Target, an HNH endonuclease from Aeromonas: MGKIAKQRHQAAVRQSFHCFYCGLPMWEASPAALMHQYRLTPAEARMLQCTGEHLQPRSNGGSNQPANIVAACRHCNDTRHKTPKVLSPEQYQKKVRARVGKV

Starting minibinder: QEAAEEIEEFMKKMMEMLEEMEEEEKEEEELEENEAAGSGGSNLSDDARFMRLLRRIILYEEFVRHARRKGYSPAAARRLARRLMAYLRRRLA

Predicted starting complex, target first:
């Protein structure tokens, strides 16, 4: 396991393998357990793949220390980076959590 | 038994609530598509699929929590919740 993947894993463990943004469960090595538990399609499982994210980006002075690394699902990570205005992780978390609260 | 009847009633209420939430989601998607009419619409379908997934997982966990409060073991509660998910997949497919 590479250094970045180890740090992502440690963040996921701290978060009980739930996405920093939406709170849904995530998977790292194999989606099989989640697919069985929630009856997911392969496409749905891909949305829940665990990814790593810096709270403060390295290009802006962020570090690889545990406090600066969070785990997020592929969908939330991709969506945050694809919006016209890229929100900070904390701003995006508030936005996602407000939307999750509507369900 | 009394607990079994309460679980069945709870499952019916969750199915009704999900149907209402899906209709509201469809209305919200139509509004968002109208606002984004000058850009591609394929990204909106990905967001809708994610919201459906999120709702199903939230309902799964709420069902498990409810069954546990009624005395079902963790394994039994999850087996019942997976049956609910199979039903929802057929209804929402």
């Amino acid at each position: 396991m590479g250094k970045i993947a180890k740090q992502r894993h440690q963040a996921a463990v701290r978060q009980s393998f739930h996405c920093f943004y939406c709170g849904l469960p995530m998977w790292e090595a194999s989606p099989a357990a989640l697919m069985h538990q929630y009856r997911l399609t392969p496409a749905e499982a891909r949305m829940l793949q665990c990814t790593g994210e810096h709270l403060q980006p390295r290009s802006n002075g962020g570090s690889n220390q545990p406090a600066n690394i969070v785990a997020a699902c592929r969908h939330c990570n991709d969506t945050r980076h694809k919006t016209p205005k890229v929100l900070s992780p904390e701003q995006y978390q508030k936005k996602v959590r407000a939307r999750v609260g509507k369900v | 038994q009394e607990a079994a009847e309460e679980i069945e009633e709870f499952m019916k209420k969750m199915m009704e609530m999900l149907e209402e939430m899906e209709e509201e989601e469809k209305e919200e998607e139509e509004l968002e598509e109208n606002e984004a009419a000058g850009s591609g619409g394929s990204n909106l379908s990905d967001d809708a699929r994610f919201m459906r997934l999120l709702r199903r997982i939230i309902l799964y966990e709420e069902f498990v929590r409810h069954a546990r409060r009624k005395g079902y073991s963790p394994a039994a509660a999850r087996r019942l919740a997976r049956r609910l998910m199979a039903y929802l997949r057929r209804r929402l497919a």

All structures and effects on binding described here were predicted computationally, and none was measured.

## Trial 1: position 50

The binder mutation F50->T weakened the modelled interaction. On the binder's second helix, F50 had rested against target C22, L24, M47 and H75, a largely nonpolar patch. Threonine reached only H75, to which it hydrogen-bonded. That bond probably could not make up for the surface the ring had covered. The starting design remained the parent sequence, the one carried forward.

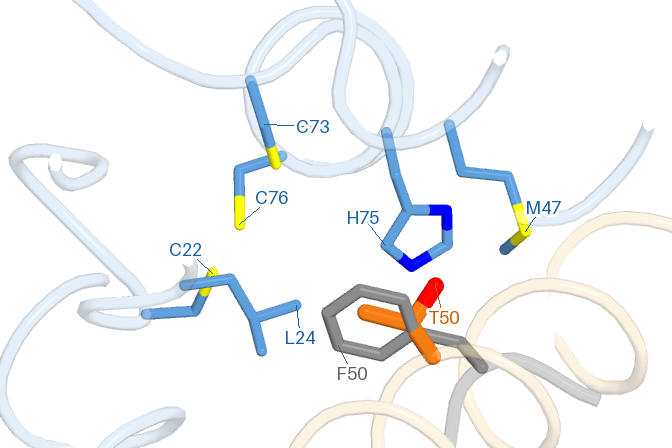
F50->T, with the old side chain in gray, the new one in orange, and target residues including C22, L24, M47 and H75 in blue. Dashes in these pictures mark polar contacts in a single prediction; a bond that most other predictions lack is treated as absent in the text.

## Trial 2: position 86

Predicted affinity was essentially unchanged by A86->L, which was not kept. The alanine, on the binder's third helix, had lain against target R39, whereas leucine only grazed it. The extra bulk apparently found nothing useful to cover.

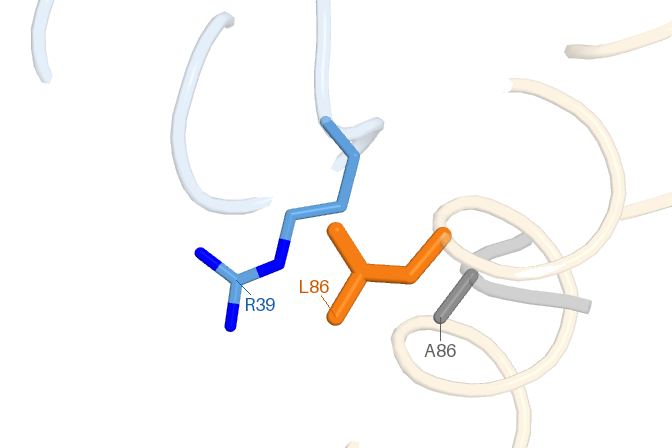
A86->L beside target R39.

## Trial 3: positions 50 and 89

With F50->M/R89->E, predicted affinity fell, and the pair was dropped. Methionine retained the ring's contacts with target C22, L24, M47 and H75. On the third helix, binder position 89 exchanged a hydrogen bond to the backbone of target R39 for a salt bridge with its side chain. These contacts did not readily explain the decline. A flexible methionine may fill the patch less well than a flat ring, but neither mutation was tested alone.

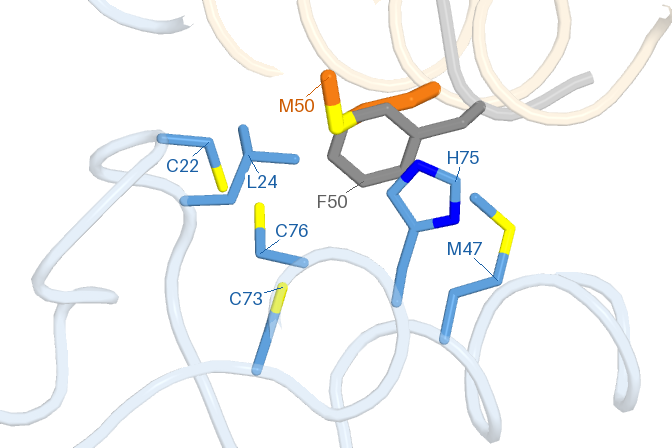
F50->M among target C22, L24, M47 and H75.

## Trial 4: positions 82 and 89

R82->W/R89->V left the modelled interaction about as strong as before. Like the arginine it replaced on the third helix, W82 touched target H36 and Q37, and it added hydrogen bonds involving H36 and R39. Binder V89, however, gave up the hydrogen bond to the target R39 backbone. Gains and losses may have cancelled, and the parent sequence stayed as it was.

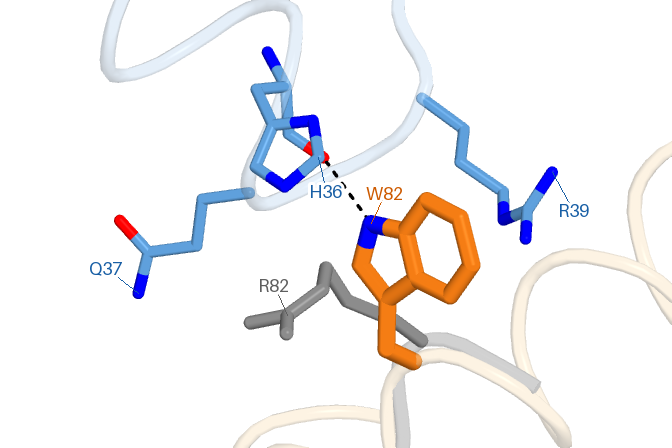
R82->W with target H36, Q37 and R39.

## Trial 5: position 56

Predicted affinity rose with R56->L. From the second helix, the arginine had formed a salt bridge with target E44 and a hydrogen bond to the target R39 backbone, while leucine made no lasting contact. The gains appeared elsewhere: binder E25 and E28, on the first helix, paired with target R99 and K102 respectively, and binder M85 reached target Y38. Removing the long, charged side chain may have let the helices settle more favorably. This variant became the parent sequence.

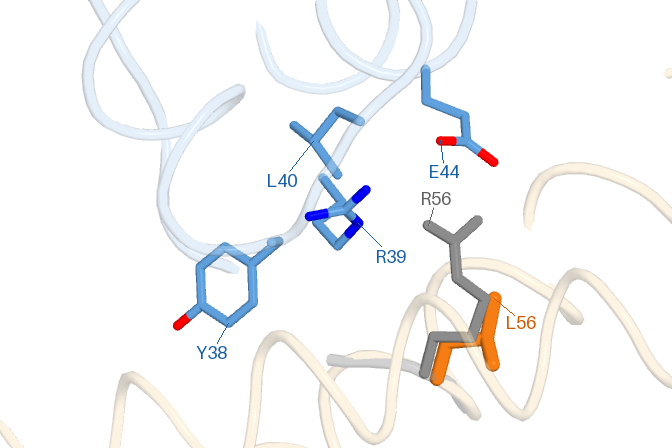
R56->L near target Y38, R39, L40 and E44.

## Trial 6: positions 51 and 60

The modelled interaction got weaker with M51->F/Y60->W, and neither second-helix mutation was kept. Binder F51 still touched target R99 and added V96. Binder W60 stayed against target Q37 and Y38 and hydrogen-bonded to the Q37 backbone. However, the salt bridge from binder E28 to target K102 disappeared, and binder R55 came close to the similarly positive target R99. The larger rings may have shifted the fit at the expense of charge pairing.

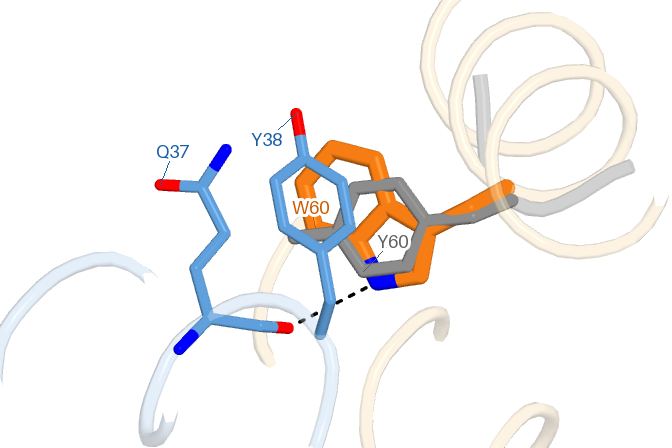
Y60->W beside target Q37 and Y38.

## Trial 7: positions 82 and 89

R82->Q/R89->A lowered predicted affinity and was set aside. Glutamine hydrogen-bonded to the backbone of target H36 and Q37 but lacked the arginine's packing against H36, Q37 and R39. Binder R89 had by now been engaging both target E44 and the R39 backbone, and alanine reached neither. Binder M85 and A86 also parted from R39, suggesting that the third helix had loosened.

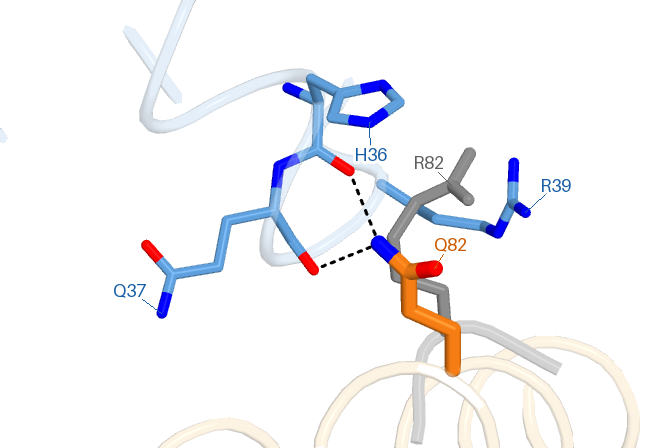
R82->Q with target H36, Q37 and R39.

## Trial 8: positions 57 and 61

There was little change in predicted affinity after I57->V/E61->H, so the parent sequence was retained. On the second helix, valine met target L24 and Y38 as isoleucine had. Histidine preserved the glutamate's hydrogen bond to Y38 and also leaned against that residue. Each replacement seemed able to do its predecessor's job.

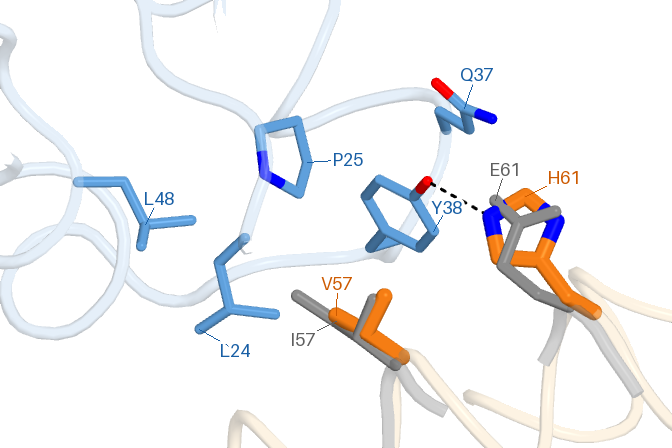
I57->V/E61->H with target L24, P25, Q37, Y38 and L48.

## Trial 9: positions 57 and 82

I57->L/R82->E gave a weaker modelled interaction and was discarded. Leucine maintained contact with target L24 and Y38 and added P25. Glutamate hardly reached target H36, Q37 or R39, despite a charge that might have suited R39. Binder Y60 also lost target Q37, and binder M85 lost Y38 and R39. Poorer packing around position 82 seemed the likelier cause, although the trial did not isolate it.

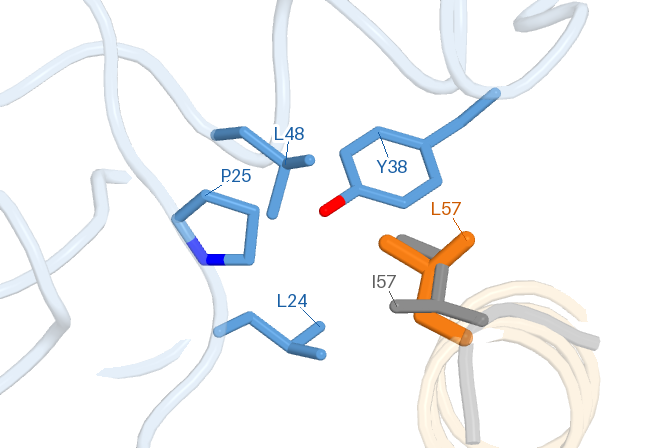
I57->L among target L24, P25, Y38 and L48.

## Trial 10: position 50

Predicted affinity fell sharply with F50->R, which was rejected. In the parent sequence, phenylalanine covered target C22, L24, M47, C73, H75 and C76. Arginine held on to H75 alone and brought its positive charge near target R99. Lost hydrophobic burial and repulsion probably compounded each other.

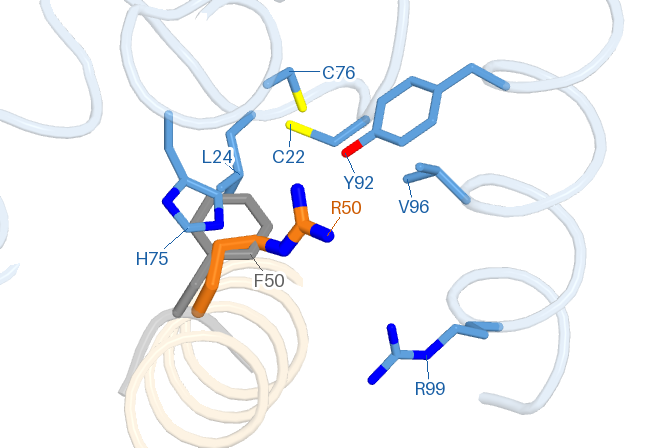
F50->R with target residues including C22, L24, H75 and R99.

## Trial 11: position 85

M85->E made the modelled interaction much weaker and was not carried forward. Glutamate still lay against target Y38 and R39, but binder Y60 and R82 both lost their packing with target Q37, and R82 also left R39. Methionine can lie along an aromatic ring and the hydrocarbon stem of an arginine. A carboxylate is costly to remove from water, and it may have unsettled this whole region.

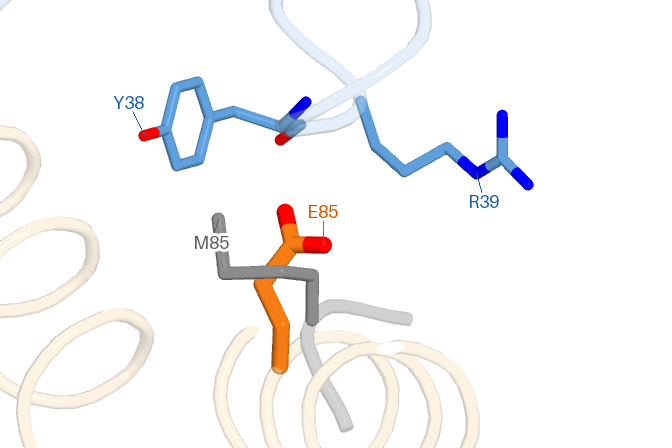
M85->E against target Y38 and R39.

## Trial 12: positions 54 and 60

Under L54->N/Y60->E, predicted affinity declined, and the parent sequence stood. On the second helix, asparagine kept the leucine's neighbors, target L24 and V100, but offered them a polar amide. Glutamate touched target Y38 and no longer Q37, while binder M85 lost Y38 and R39. Either mutation could have been responsible, since each replaced nonpolar surface with a group that prefers water.

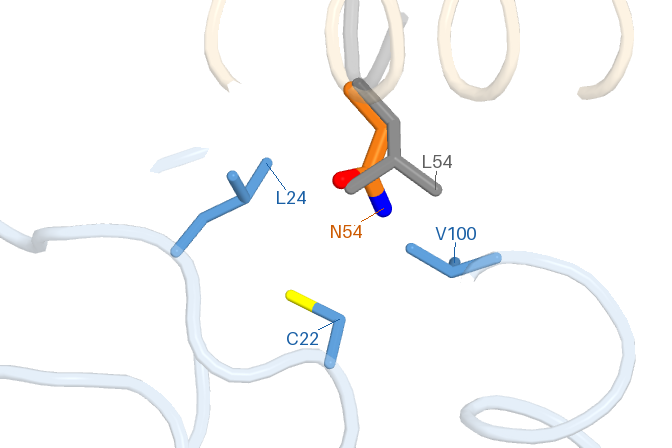
L54->N near target C22, L24 and V100.

## Trial 13: positions 60 and 85

A large fall in predicted affinity followed Y60->R/M85->A, and both were dropped. Arginine stayed against target Q37 and Y38 and added a hydrogen bond to the Q37 backbone, but alanine scarcely reached target Y38 and R39. The salt bridges from binder E25 and E28 to target R99 and K102 also vanished. The new charge and the missing methionine bulk could each have contributed.

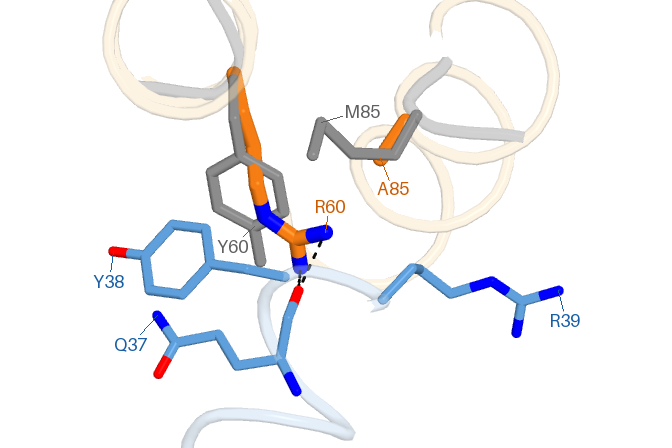
Y60->R/M85->A with target Q37, Y38 and R39.

## Trial 14: position 60

On its own, Y60->K greatly weakened the modelled interaction, and it was not kept. Tyrosine had spanned target Q37 and Y38, whereas lysine touched only Y38. Binder R82 also lost its packing with target Q37 and R39. A flexible, charged chain seemed a poor substitute for a ring here, consistent with the variants carrying glutamate and arginine.

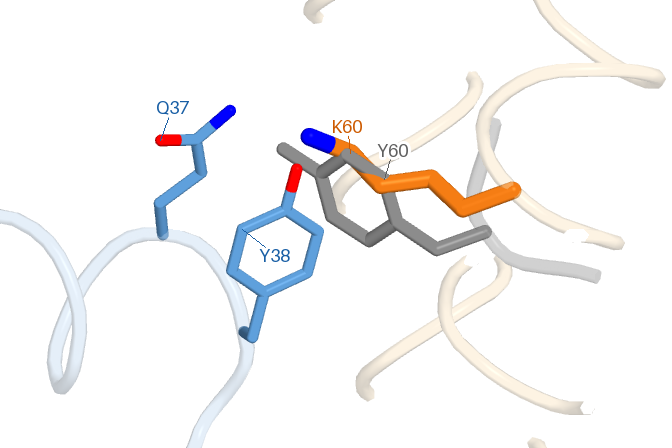
Y60->K beside target Q37 and Y38.

## Trial 15: positions 19 and 60

The modelled interaction got stronger with E19->V/Y60->H. Binder position 19, on the first helix, had no persistent target contact before or after. Histidine preserved the tyrosine's packing with target Q37 and Y38 and added a hydrogen bond to Q37. Binder R78 also gained a backbone hydrogen bond with Q37, and binder I57 reached target P25. A compact ring with polar nitrogens plausibly suited this site, though an indirect contribution from V19 could not be excluded. Both mutations entered the parent sequence.

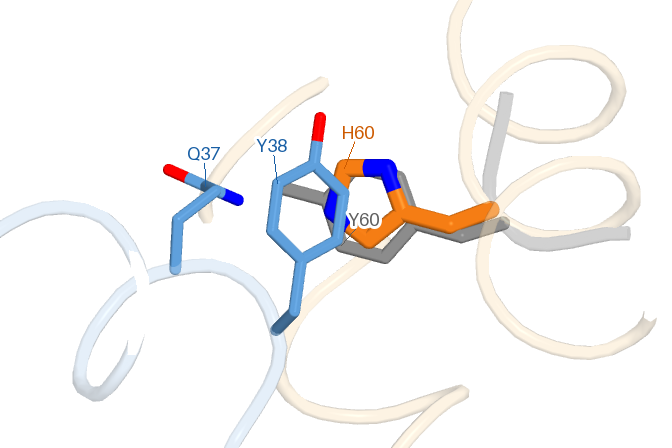
Y60->H beside target Q37 and Y38.

## Trial 16: positions 42 and 85

S42->E/M85->V sent predicted affinity steeply down and was rejected. Binder position 42, in a loop, made no stable target contact in either form. Valine only brushed target Y38 and R39, where methionine had fitted closely. Hydrogen bonds from binder R78 to target Q37 and from binder R89 to the target Y38 backbone were lost too. Valine was probably too short, as alanine may have been, although the loop mutation was not tested separately.

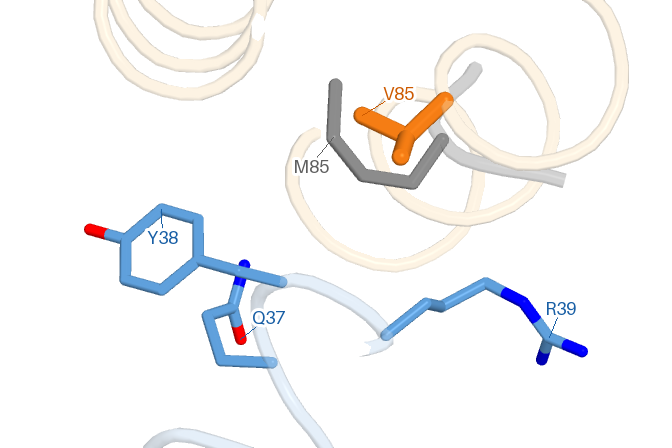
M85->V with target Q37, Y38 and R39.

## Trial 17: position 37

Predicted affinity held roughly level with the binder mutation A37->N, which was not adopted. Neither side chain engaged the target consistently from this loop, which probably explained the indifference. Binder I57 lost contact with target P25 at no evident cost.

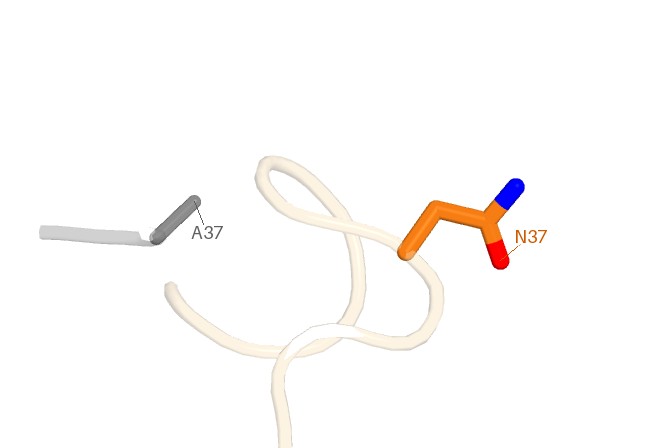
A37->N, with the old binder laid onto the new pose and no target residue close enough to draw.

## Trial 18: position 54

L54->Q weakened the modelled interaction and was left out. Glutamine remained against target L24 and V100. Binder D47 gained a hydrogen bond to target H75, but on the first helix M21 lost target V103 and E25 lost its salt bridge with target R99. As with asparagine, an amide probably matched these hydrocarbon neighbors less well than leucine did.

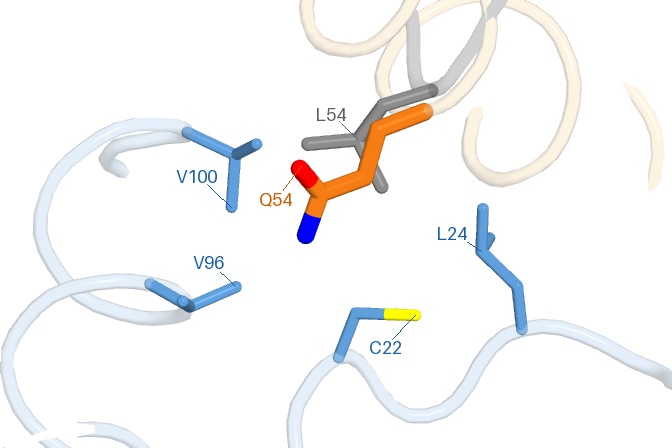
L54->Q among target C22, L24, V96 and V100.

## The resulting design

The best design carried E19->V/R56->L/Y60->H. Its modelled interaction was far stronger than that of the starting design, and its interface was predicted with confidence.

Final sequence: QEAAEEIEEFMKKMMEMLVEMEEEEKEEEELEENEAAGSGGSNLSDDARFMRLLRLIILHEEFVRHARRKGYSPAAARRLARRLMAYLRRRLA

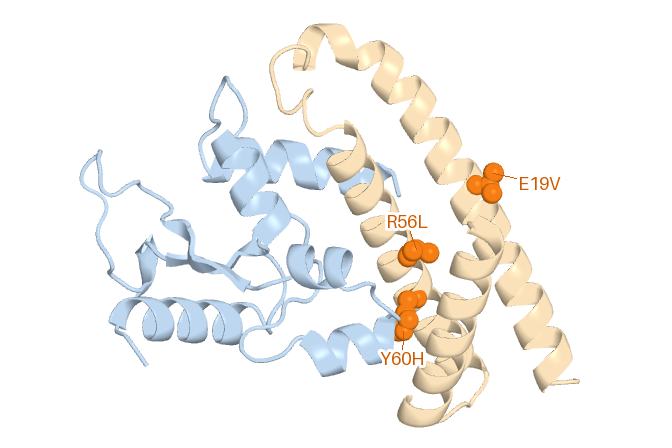
The whole final complex, with the target in pale blue, the binder in pale orange and the side chains that differ from the start as orange spheres.

## What the predictions favored

Along the binder's second helix, the predictions favored hydrophobic side chains around target L24: phenylalanine at 50 for the patch with C22, M47 and H75, leucine at 54 against V100, and isoleucine at 57, where valine also seemed tolerated. Polar or charged residues at 50 and amides at 54 were disfavored.

Around target Q37, Y38 and R39, they favored a modest ring at binder position 60, with histidine in the best design, a hydrogen-bonding partner for Y38 at 61, and a long, nonpolar methionine at 85. Every variant with a charged residue at 60, or a short or acidic one at 85, lost predicted affinity. Paired mutations suggested that position 82 needed a large side chain, such as arginine or tryptophan.

The predictions also preferred leucine to arginine at binder position 56, despite the loss of a salt bridge, and the better designs paired binder E25 and E28 with target R99 and K102. An added hydrogen bond or salt bridge was not enough in itself: the favored changes preserved most of the hydrophobic packing while drawing other parts of the binder into contact.